Engineer: What is the starting design, and how does it sit?

Analyst: It is a nanobody against a bacterial lactaldehyde dehydrogenase. The structures and binding outcomes here all come from computation, not measurement.

Engineer: The target sequence is: MDSLLPGRVKAWIDVINPATEEVISRIPDGSADDARKAIDAAERAQADWEALPAIQRAGWLRKIAAGIRERASEISALIVAEGGKIQQLAEVEVAFTADYLDYMAEWARRYEGEIIQSDRPGENILLFKRALGVTTGILPWNFPFFLIARKLGPALLTGNTIVIKPSEFTPNNAIAFAKIVDEIGLPKGVFNLVLGRGETVGQELAGNPKVALVSMTGSVGGGGEDHGRRREEHYQSVPGAGR

The starting nanobody is: QVQLQESGGGLVQAGGSLRLSCAASGGTFSLDYMAWFRQAPGKAREFAAGIFLYSPITDYEDSVKGRFTISRDNAKNTMYLQMNSLKPEDTAVYYCAAASLSSIRDVSDDKSYSYWGKGTQVTVSS

In silico complex, binder last:
């Protein structure tokens, strides 16, 4: 990563508490090149990640869930501050996120064995035989933390790597998620975070030819360009992942 | 408490190279951004390079672009500055600095940073 002419870290995005209208932090305004770098890192990691047994990939999901629970109060406070959600709803979202990752981890035996009976069926076993590759997730602001897990859980369990772009209105909870992933030592490139705007980072994550699957959940208030890619949300992965 | 420790400074001939290291320890979960500042004798401390810890975003002062490369090794909790093609005007004390995004108003403003190392001297002889 040599000299980057457009390394416009000085171009920053204010993160605003919608209830007080105060700036609570600033994040880098990432470029399409930053998104390409994250996609390349995901591509480099994918083969080794897929090569792990599904039970080992599930163990990583459980470690993330444990890290989330350890830091639940801090994460809830971030969601309240940047998203304007009431405290109780933020706490429920954080708890449900951790529970969802543990739930995803339980599918490891079904994925590997494909013959092994589950307590709750609803599966597409053919999807478990091969990863798709690099996936990207472009997130809205309304369930900023849970939607990370909803995209990451199935992707990682089935041997894919992922690049996440949080909404620039609610990015700090996703940074906290990335810190947890880093703290537990998830292999480099399996999870990647890119900060920036939909028109730059988001468009690159949606259109880059190395991306096997784009997952977008759009709520752009009646006019966003993300709307057209939403129906590519994918049923190829673990049952129950839904939209 | 976050502690930052620089190493790798020294004397080098013009055109040479040095690699600075900054090891972070303590409560590093609060950190989002790390940077190198430098202070030449009789001058204000100035930003040289910075790195966002959780995505591939770096920033460089114009005078060092193409010659300096900032990087991080997550396993060692250490930030590096590879300095190539050194010039006498690069002579300075180099400081490692760290901040959360909530305190950053401008990455080049040293008042944005809450944690500082003691500095390491880099001397480039002509």
């Amino acid at each position: 990563m040599d000299s980057l002419l457009p390394g416009r870290v000085k171009a920053w995005i204010d993160v605003i508490n919608p209830a007080t209208e105060e700036v609570i932090s600033r994040i880098p305004d990432g470029s399409a090149d930053d998104a390409r770098k994250a996609i390349d890192a995901a591509e480099r990691a994918q083969a080794d990640w897929e090569a792990l047994p599904a039970i080992q990939r599930a163990g990583w999901l459980r470690k993330i869930a444990a890290g989330i629970r350890e830091r639940a109060s801090e994460i809830s406070a971030l969601i309240v501050a940047e998203g304007g959600k009431i405290q109780q709803l933020a706490e429920v979202e954080v708890a449900f996120t951790a529970d969802y990752l543990d739930y995803m981890a339980e599918w490891a035996r079904r994925y590997e064995g494909e013959i092994i009976q589950s307590d709750r069926p609803g599966e597409n076993i053919l999807l478990f035989k091969r990863a798709l590759g690099v996936t990207t997730g472009i997130l809205p602001w309304n369930f900023p933390f849970f939607l990370i897990a909803r995209k990451l859980g199935p992707a990682l369990l089935t041997g894919n790597t992922i690049v996440i772009k949080p909404s620039e209105f609610t990015p700090n909870n996703a940074i906290a998620f990335a810190k947890i992933v880093d703290e537990i030592g998830l292999p480099k490139g399996v999870f990647n975070l890119v900060l920036g705007r939909g028109e730059t980072v988001g468009q690159e994550l949606a259109g880059n030819p190395k991306v096997a699957l784009v997952s977008m959940t759009g709520s752009v208030g009646g006019g966003g360009e993300d709307h057209g890619r939403r129906r590519e949300e994918h049923y190829q992965s673990v049952p129950g992942a839904g939209r | 408490q976050v502690q930052l420790q620089e190493s790798g400074g020294g004397l080098v001939q013009a055109g040479g190279s040095l690699r600075l290291s900054c090891a972070a320890s303590g409560g590093t979960f609060s950190l989002d951004y790390m940077a190198w500042f430098r202070q030449a004798p009789g001058k204000a401390r100035e930003f040289a390079a910075g790195i966002f810890l959780y995505s591939p975003i770096t920033d460089y002062e114009d005078s060092v672009k193409g010659r300096f490369t900032i990087s991080r090794d997550n396993a060692k909790n250490t930030m590096y500055l590879q300095m190539n093609s050194l010039k006498p005007e690069d002579t300075a004390v180099y400081y490692c600095a760290a901040a959360s995004l909530s305190s950053i108003r401008d990455v080049s403003d040293d008042k944005s940073y809450s944690y500082w190392g003691k500095g390491t001297q880099v001397t480039v002889s002509s």

Analyst: Numbering runs sequentially along each chain, without an antibody scheme. In CDR1, F29 rests against target R71 and K179, D32 forms a salt bridge with K179, and Y33 touches W12. In CDR2, F52 covers target P28, I175 and L195, while Y54 lies along a helix at A178, K179 and D182. CDR3 gathers around target W12 through L101, I104 and V107.

Engineer: Assume the first step introduces D32P+R105P+V107T. Is binding predicted to drop?

Analyst: Yes, sharply, and no reliable pose emerges. D32P removes the charge that pairs with target K179, and V107T puts a hydroxyl against target V9 and W12. R105P removes a positive charge near target R26 but constrains the backbone. The blame cannot be divided.

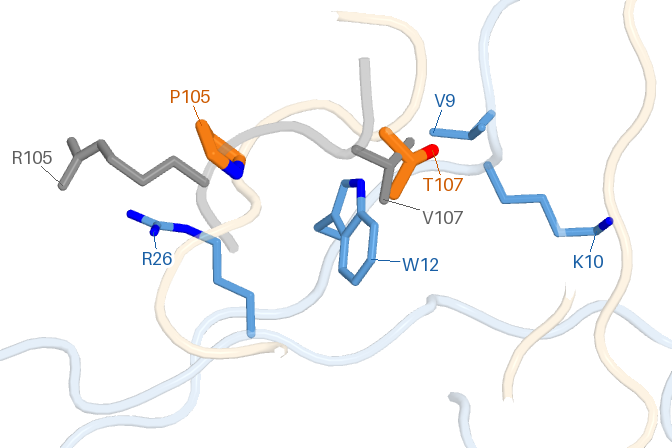
V107T and R105P near target V9, W12 and R26, with old side chains gray, new ones orange and target residues blue. Only one of the repeated predictions is pictured each time, with dashes for its possible hydrogen bonds; some don't hold up in repeat predictions, and the text doesn't count them.

Engineer: Is L101F predicted to be harmful or helpful?

Analyst: Very harmful, with no dependable placement. L101 nestles against target W12 and I27 and makes a backbone-to-backbone hydrogen bond with R26. A rigid ring probably fits that space poorly.

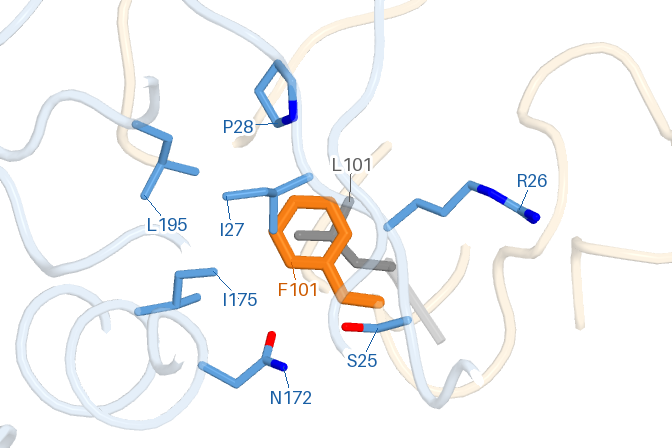
L101F beside target R26, I27 and P28.

Engineer: What is the expected effect of F29W?

Analyst: It is expected to enhance binding greatly, and becomes the current lead. W29 keeps phenylalanine's contacts with target R71 and K179, including the backbone hydrogen bond to K179, and also reaches A176, I180 and E183. The larger ring seems to cover this helical surface better, though the pose shifts and binder D59 and V107 leave target V9.

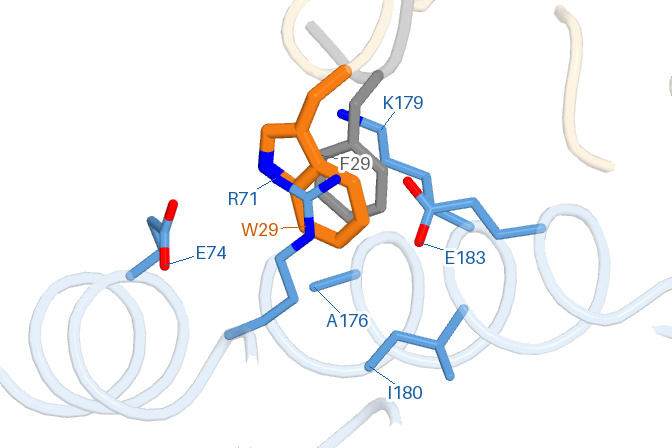
F29W among target R71, K179, I180 and E183.

Engineer: Quick check on V107P: predicted gain, loss, or wash?

Analyst: A gain, so it joins the lead. Valine touches only target W12, whereas proline reaches V9 too, and may steady CDR3. Elsewhere, W29 gives up target A176 but hydrogen-bonds to E74, and binder S55 bonds to the backbone of target L193.

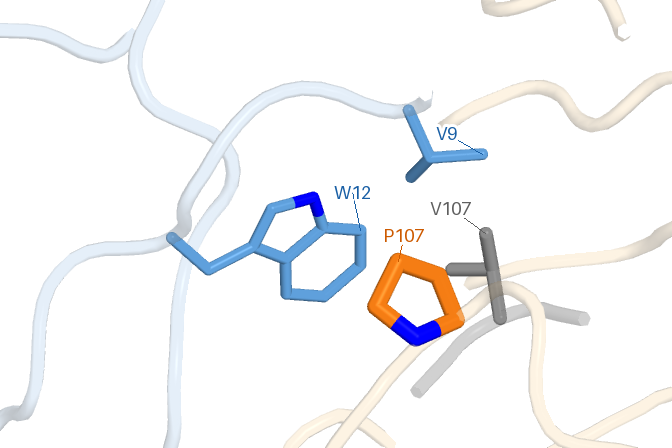
V107P beside target V9 and W12.

Engineer: Suppose Y33H+L53H+S55V goes in. Does predicted binding fall?

Analyst: Yes, steeply, leaving no trustworthy pose. Y33H shrinks the ring against target W12, and S55V removes the hydroxyl that can bond to target L193. L53 only grazes target D182, but none of these mutations is isolated.

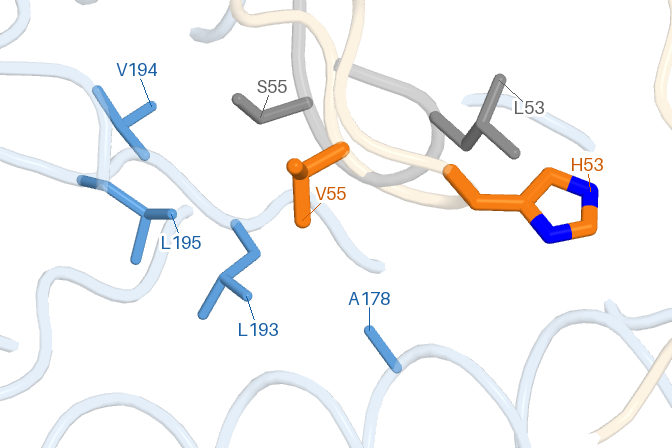
S55V and L53H near target A178, L193 and L195.

Engineer: Does S55N+D59T+S102G look helpful or harmful?

Analyst: Very harmful in the prediction, and the binder finds no convincing position. Asparagine may be too long to copy serine's bond to target L193. D59T alters a contact with target V9, and S102G may loosen CDR3 near target I24 and S25. Any could be responsible.

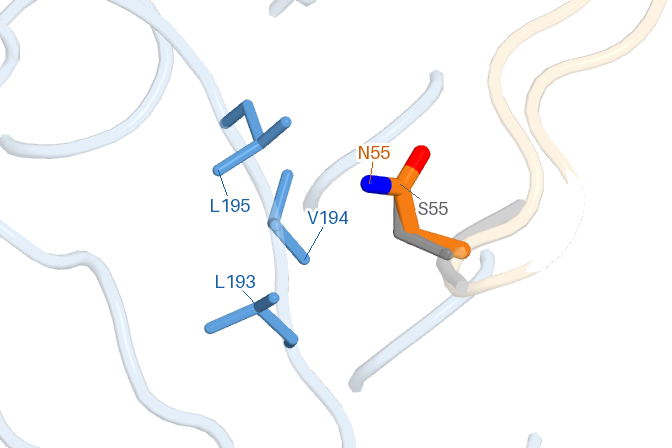
S55N beside target L193, V194 and L195.

Engineer: What should I expect from D32M+S102N+I104F?

Analyst: Much weaker predicted binding. M32 touches target I175 but cannot form the K179 salt bridge. N102 has no lasting contact, and F104 stays on target W12, like isoleucine. Binder L101 gains target S25 but loses W12 and its backbone bond with R26. The lost polar links plausibly matter.

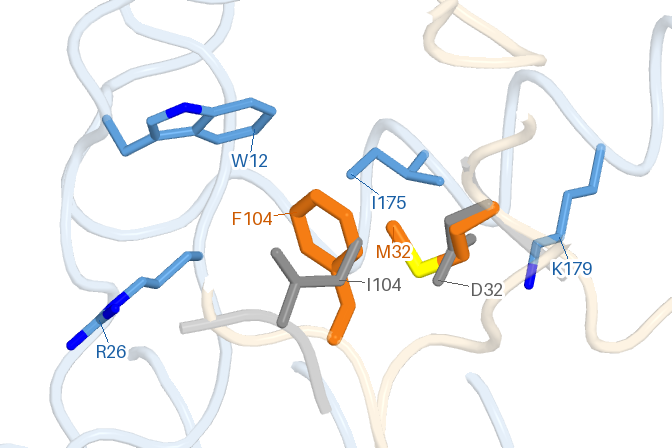
I104F and D32M with target W12, R26, I175 and K179.

Engineer: And S103R: gain, loss, or wash?

Analyst: A predicted wash, so the lead stands. Neither serine nor arginine engages the target steadily at this CDR3 position, which probably explains the tolerance.

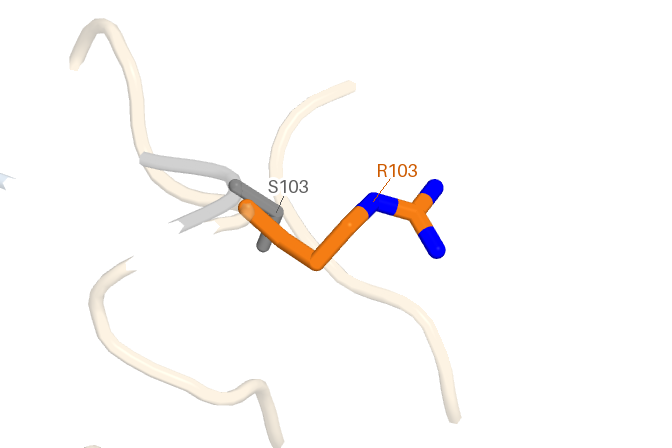
S103R, with no target residue close enough to draw.

Engineer: With Y54W, is binding predicted to drop?

Analyst: Yes, heavily, with no reliable pose. Tyrosine lies against target A178, K179 and D182. Tryptophan may be too broad there, and it lacks the hydroxyl. The larger ring that suits position 29 is no general recipe.

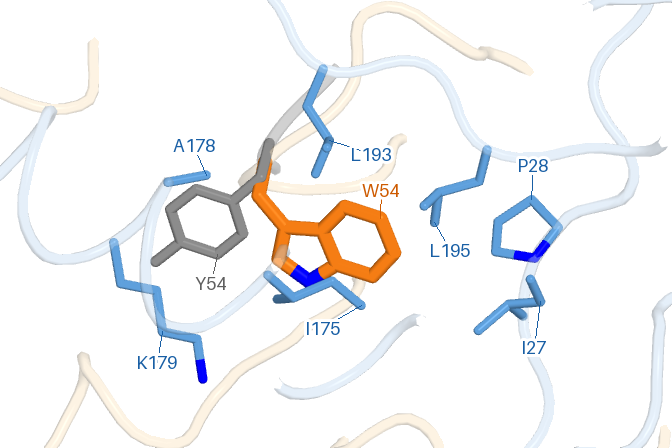
Y54W laid onto the earlier design's pose, near target I175, A178 and K179.

Engineer: Is S108P helpful or harmful?

Analyst: Neither, by the prediction, and it is not kept. Serine skims target V9, while proline meets R8 and W12, but binder P107 trades W12 for L5. Binder R105 moves away from the like-charged target R26, while binder D106 approaches the like-charged target D14. The exchanges seem to cancel.

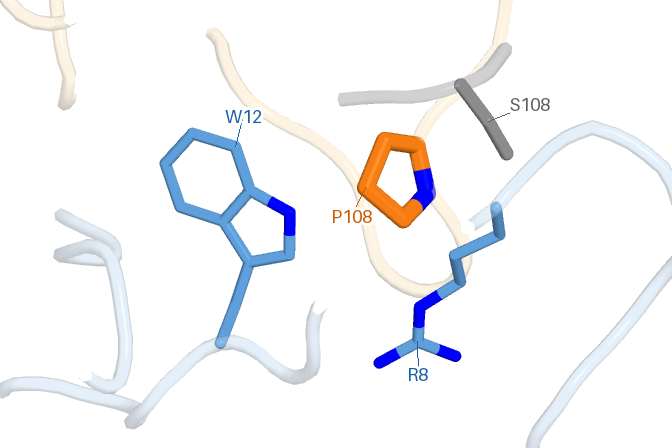
S108P near target R8 and W12, with the old binder laid onto the new pose.

Engineer: Briefly, what is D32E+P56D+S103R expected to do?

Analyst: Enhance binding, and all three enter the lead. The longer E32 keeps the salt bridge while lying against target I175 and K179. D56 gives up proline's contacts with target K37 and A38 and only brushes D34. R103 still makes no steady contact, and binder F52 gains target L193. Since S103R alone is neutral, D32E or P56D is the likelier source, but they are not separated.

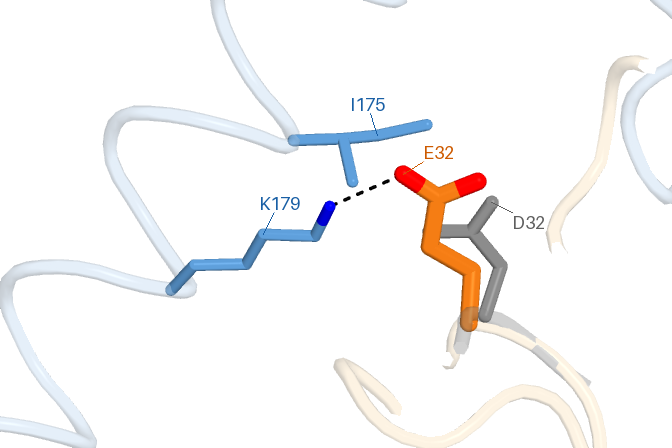
D32E beside target I175 and K179.

Engineer: L53F+I104V+R105Q: predicted gain, loss, or wash?

Analyst: A large loss. F53 drops leucine's faint contact with target D182, and Q105 only skims target R26, which arginine rests against in the lead. V104 keeps target W12 and adds a backbone bond to R26. Farther off, W29, E32 and F52 lose target I180, I175 and L193 respectively, suggesting a generally looser fit.

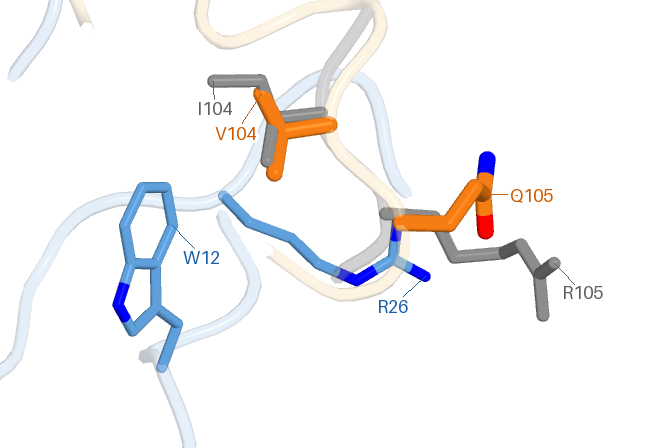
I104V and R105Q near target W12 and R26.

Engineer: Assume S102L is introduced. Does predicted binding decline?

Analyst: Yes, it declines. Leucine settles on target I24, which serine only brushes, but binder L101 loses its backbone bond with target R26. E32 and F52 also slip off target I175 and L193. The added bulk may push the loop out of place.

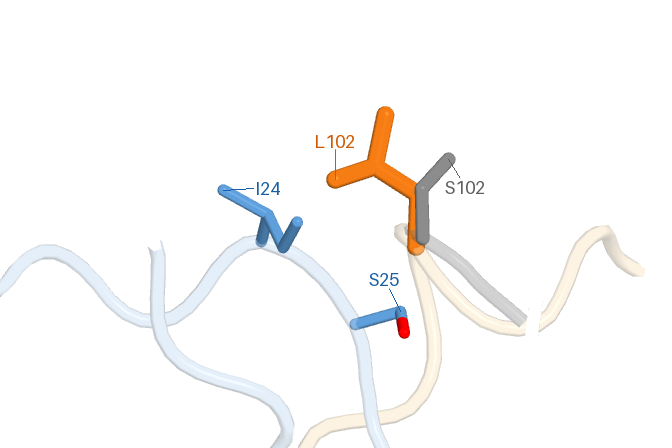
S102L beside target I24 and S25.

Engineer: Would W29H+D59I+L101E help or harm?

Analyst: It is predicted to harm badly, and no credible pose remains. H29 offers less surface to the target's helices, I59 changes the contact with target V9, and E101 brings charge to the hydrophobic target W12 and I27. Their separate costs are unknown.

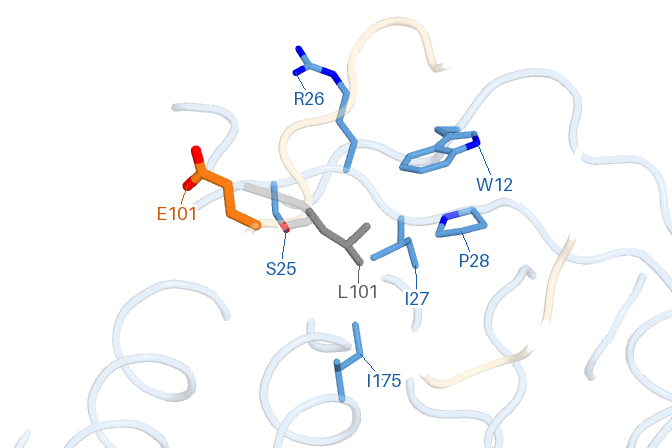
L101E laid onto the earlier design's pose, near target W12, R26 and I27.

Engineer: What effect is expected from F52E?

Analyst: Essentially none, so the lead keeps F52. Glutamate retains target P28 and L195, presumably through its methylenes, but loses I175 and L193. Binder Y54 picks up I175 and S55 picks up L195, which may compensate, although W29 loses target I180 and L101 loses I27.

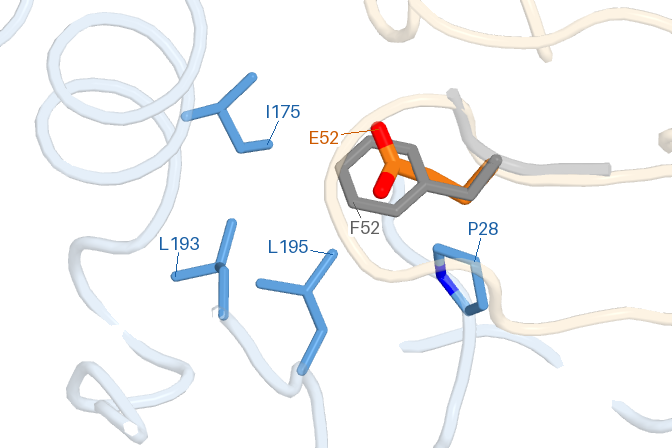
F52E among target P28, I175, L193 and L195.

Engineer: Is L101Y+S102R+R105P a gain, a loss, or a wash?

Analyst: A large predicted loss, with a shifted pose. Y101 holds none of leucine's contacts with target W12, I27 or R26. R102 reaches target S25 and L78, while P105 only grazes R26. This fits the result for L101F, though the other mutations may contribute.

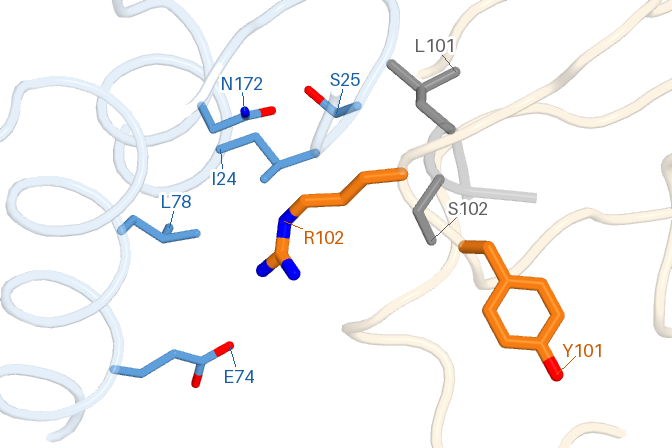
L101Y and S102R near target I24, S25 and L78, with the old binder laid onto the new pose.

Engineer: Which design comes out best overall?

Analyst: The one carrying F29W+D32E+P56D+S103R+V107P. It has a confidently modelled interface and is predicted to bind far better than the start.

Its sequence is: QVQLQESGGGLVQAGGSLRLSCAASGGTWSLEYMAWFRQAPGKAREFAAGIFLYSDITDYEDSVKGRFTISRDNAKNTMYLQMNSLKPEDTAVYYCAAASLSRIRDPSDDKSYSYWGKGTQVTVSS

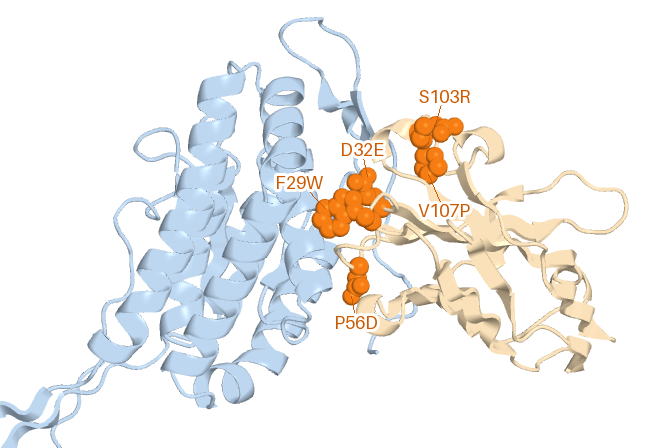
The final complex, target pale blue and binder pale orange, with side chains that differ from the start as orange spheres.

Engineer: So what does this target want from a binder?

Analyst: Around target K179, the predictions favor tryptophan at binder position 29, reaching from R71 and E74 to E183, an acidic side chain at 32, and tyrosine at 54. Around target W12, they favor leucine at 101, with its backbone paired to R26, and proline at 107. Y33 and I104 also rest on W12, and S55 can bond to target L193, though none of these is changed alone. Binder position 52 tolerates glutamate, 103 arginine and 108 proline.

The predictions argue against aromatic rings at 101, tryptophan at 54 and leucine at 102. A new contact appears to be worth little if it displaces those already holding the loop.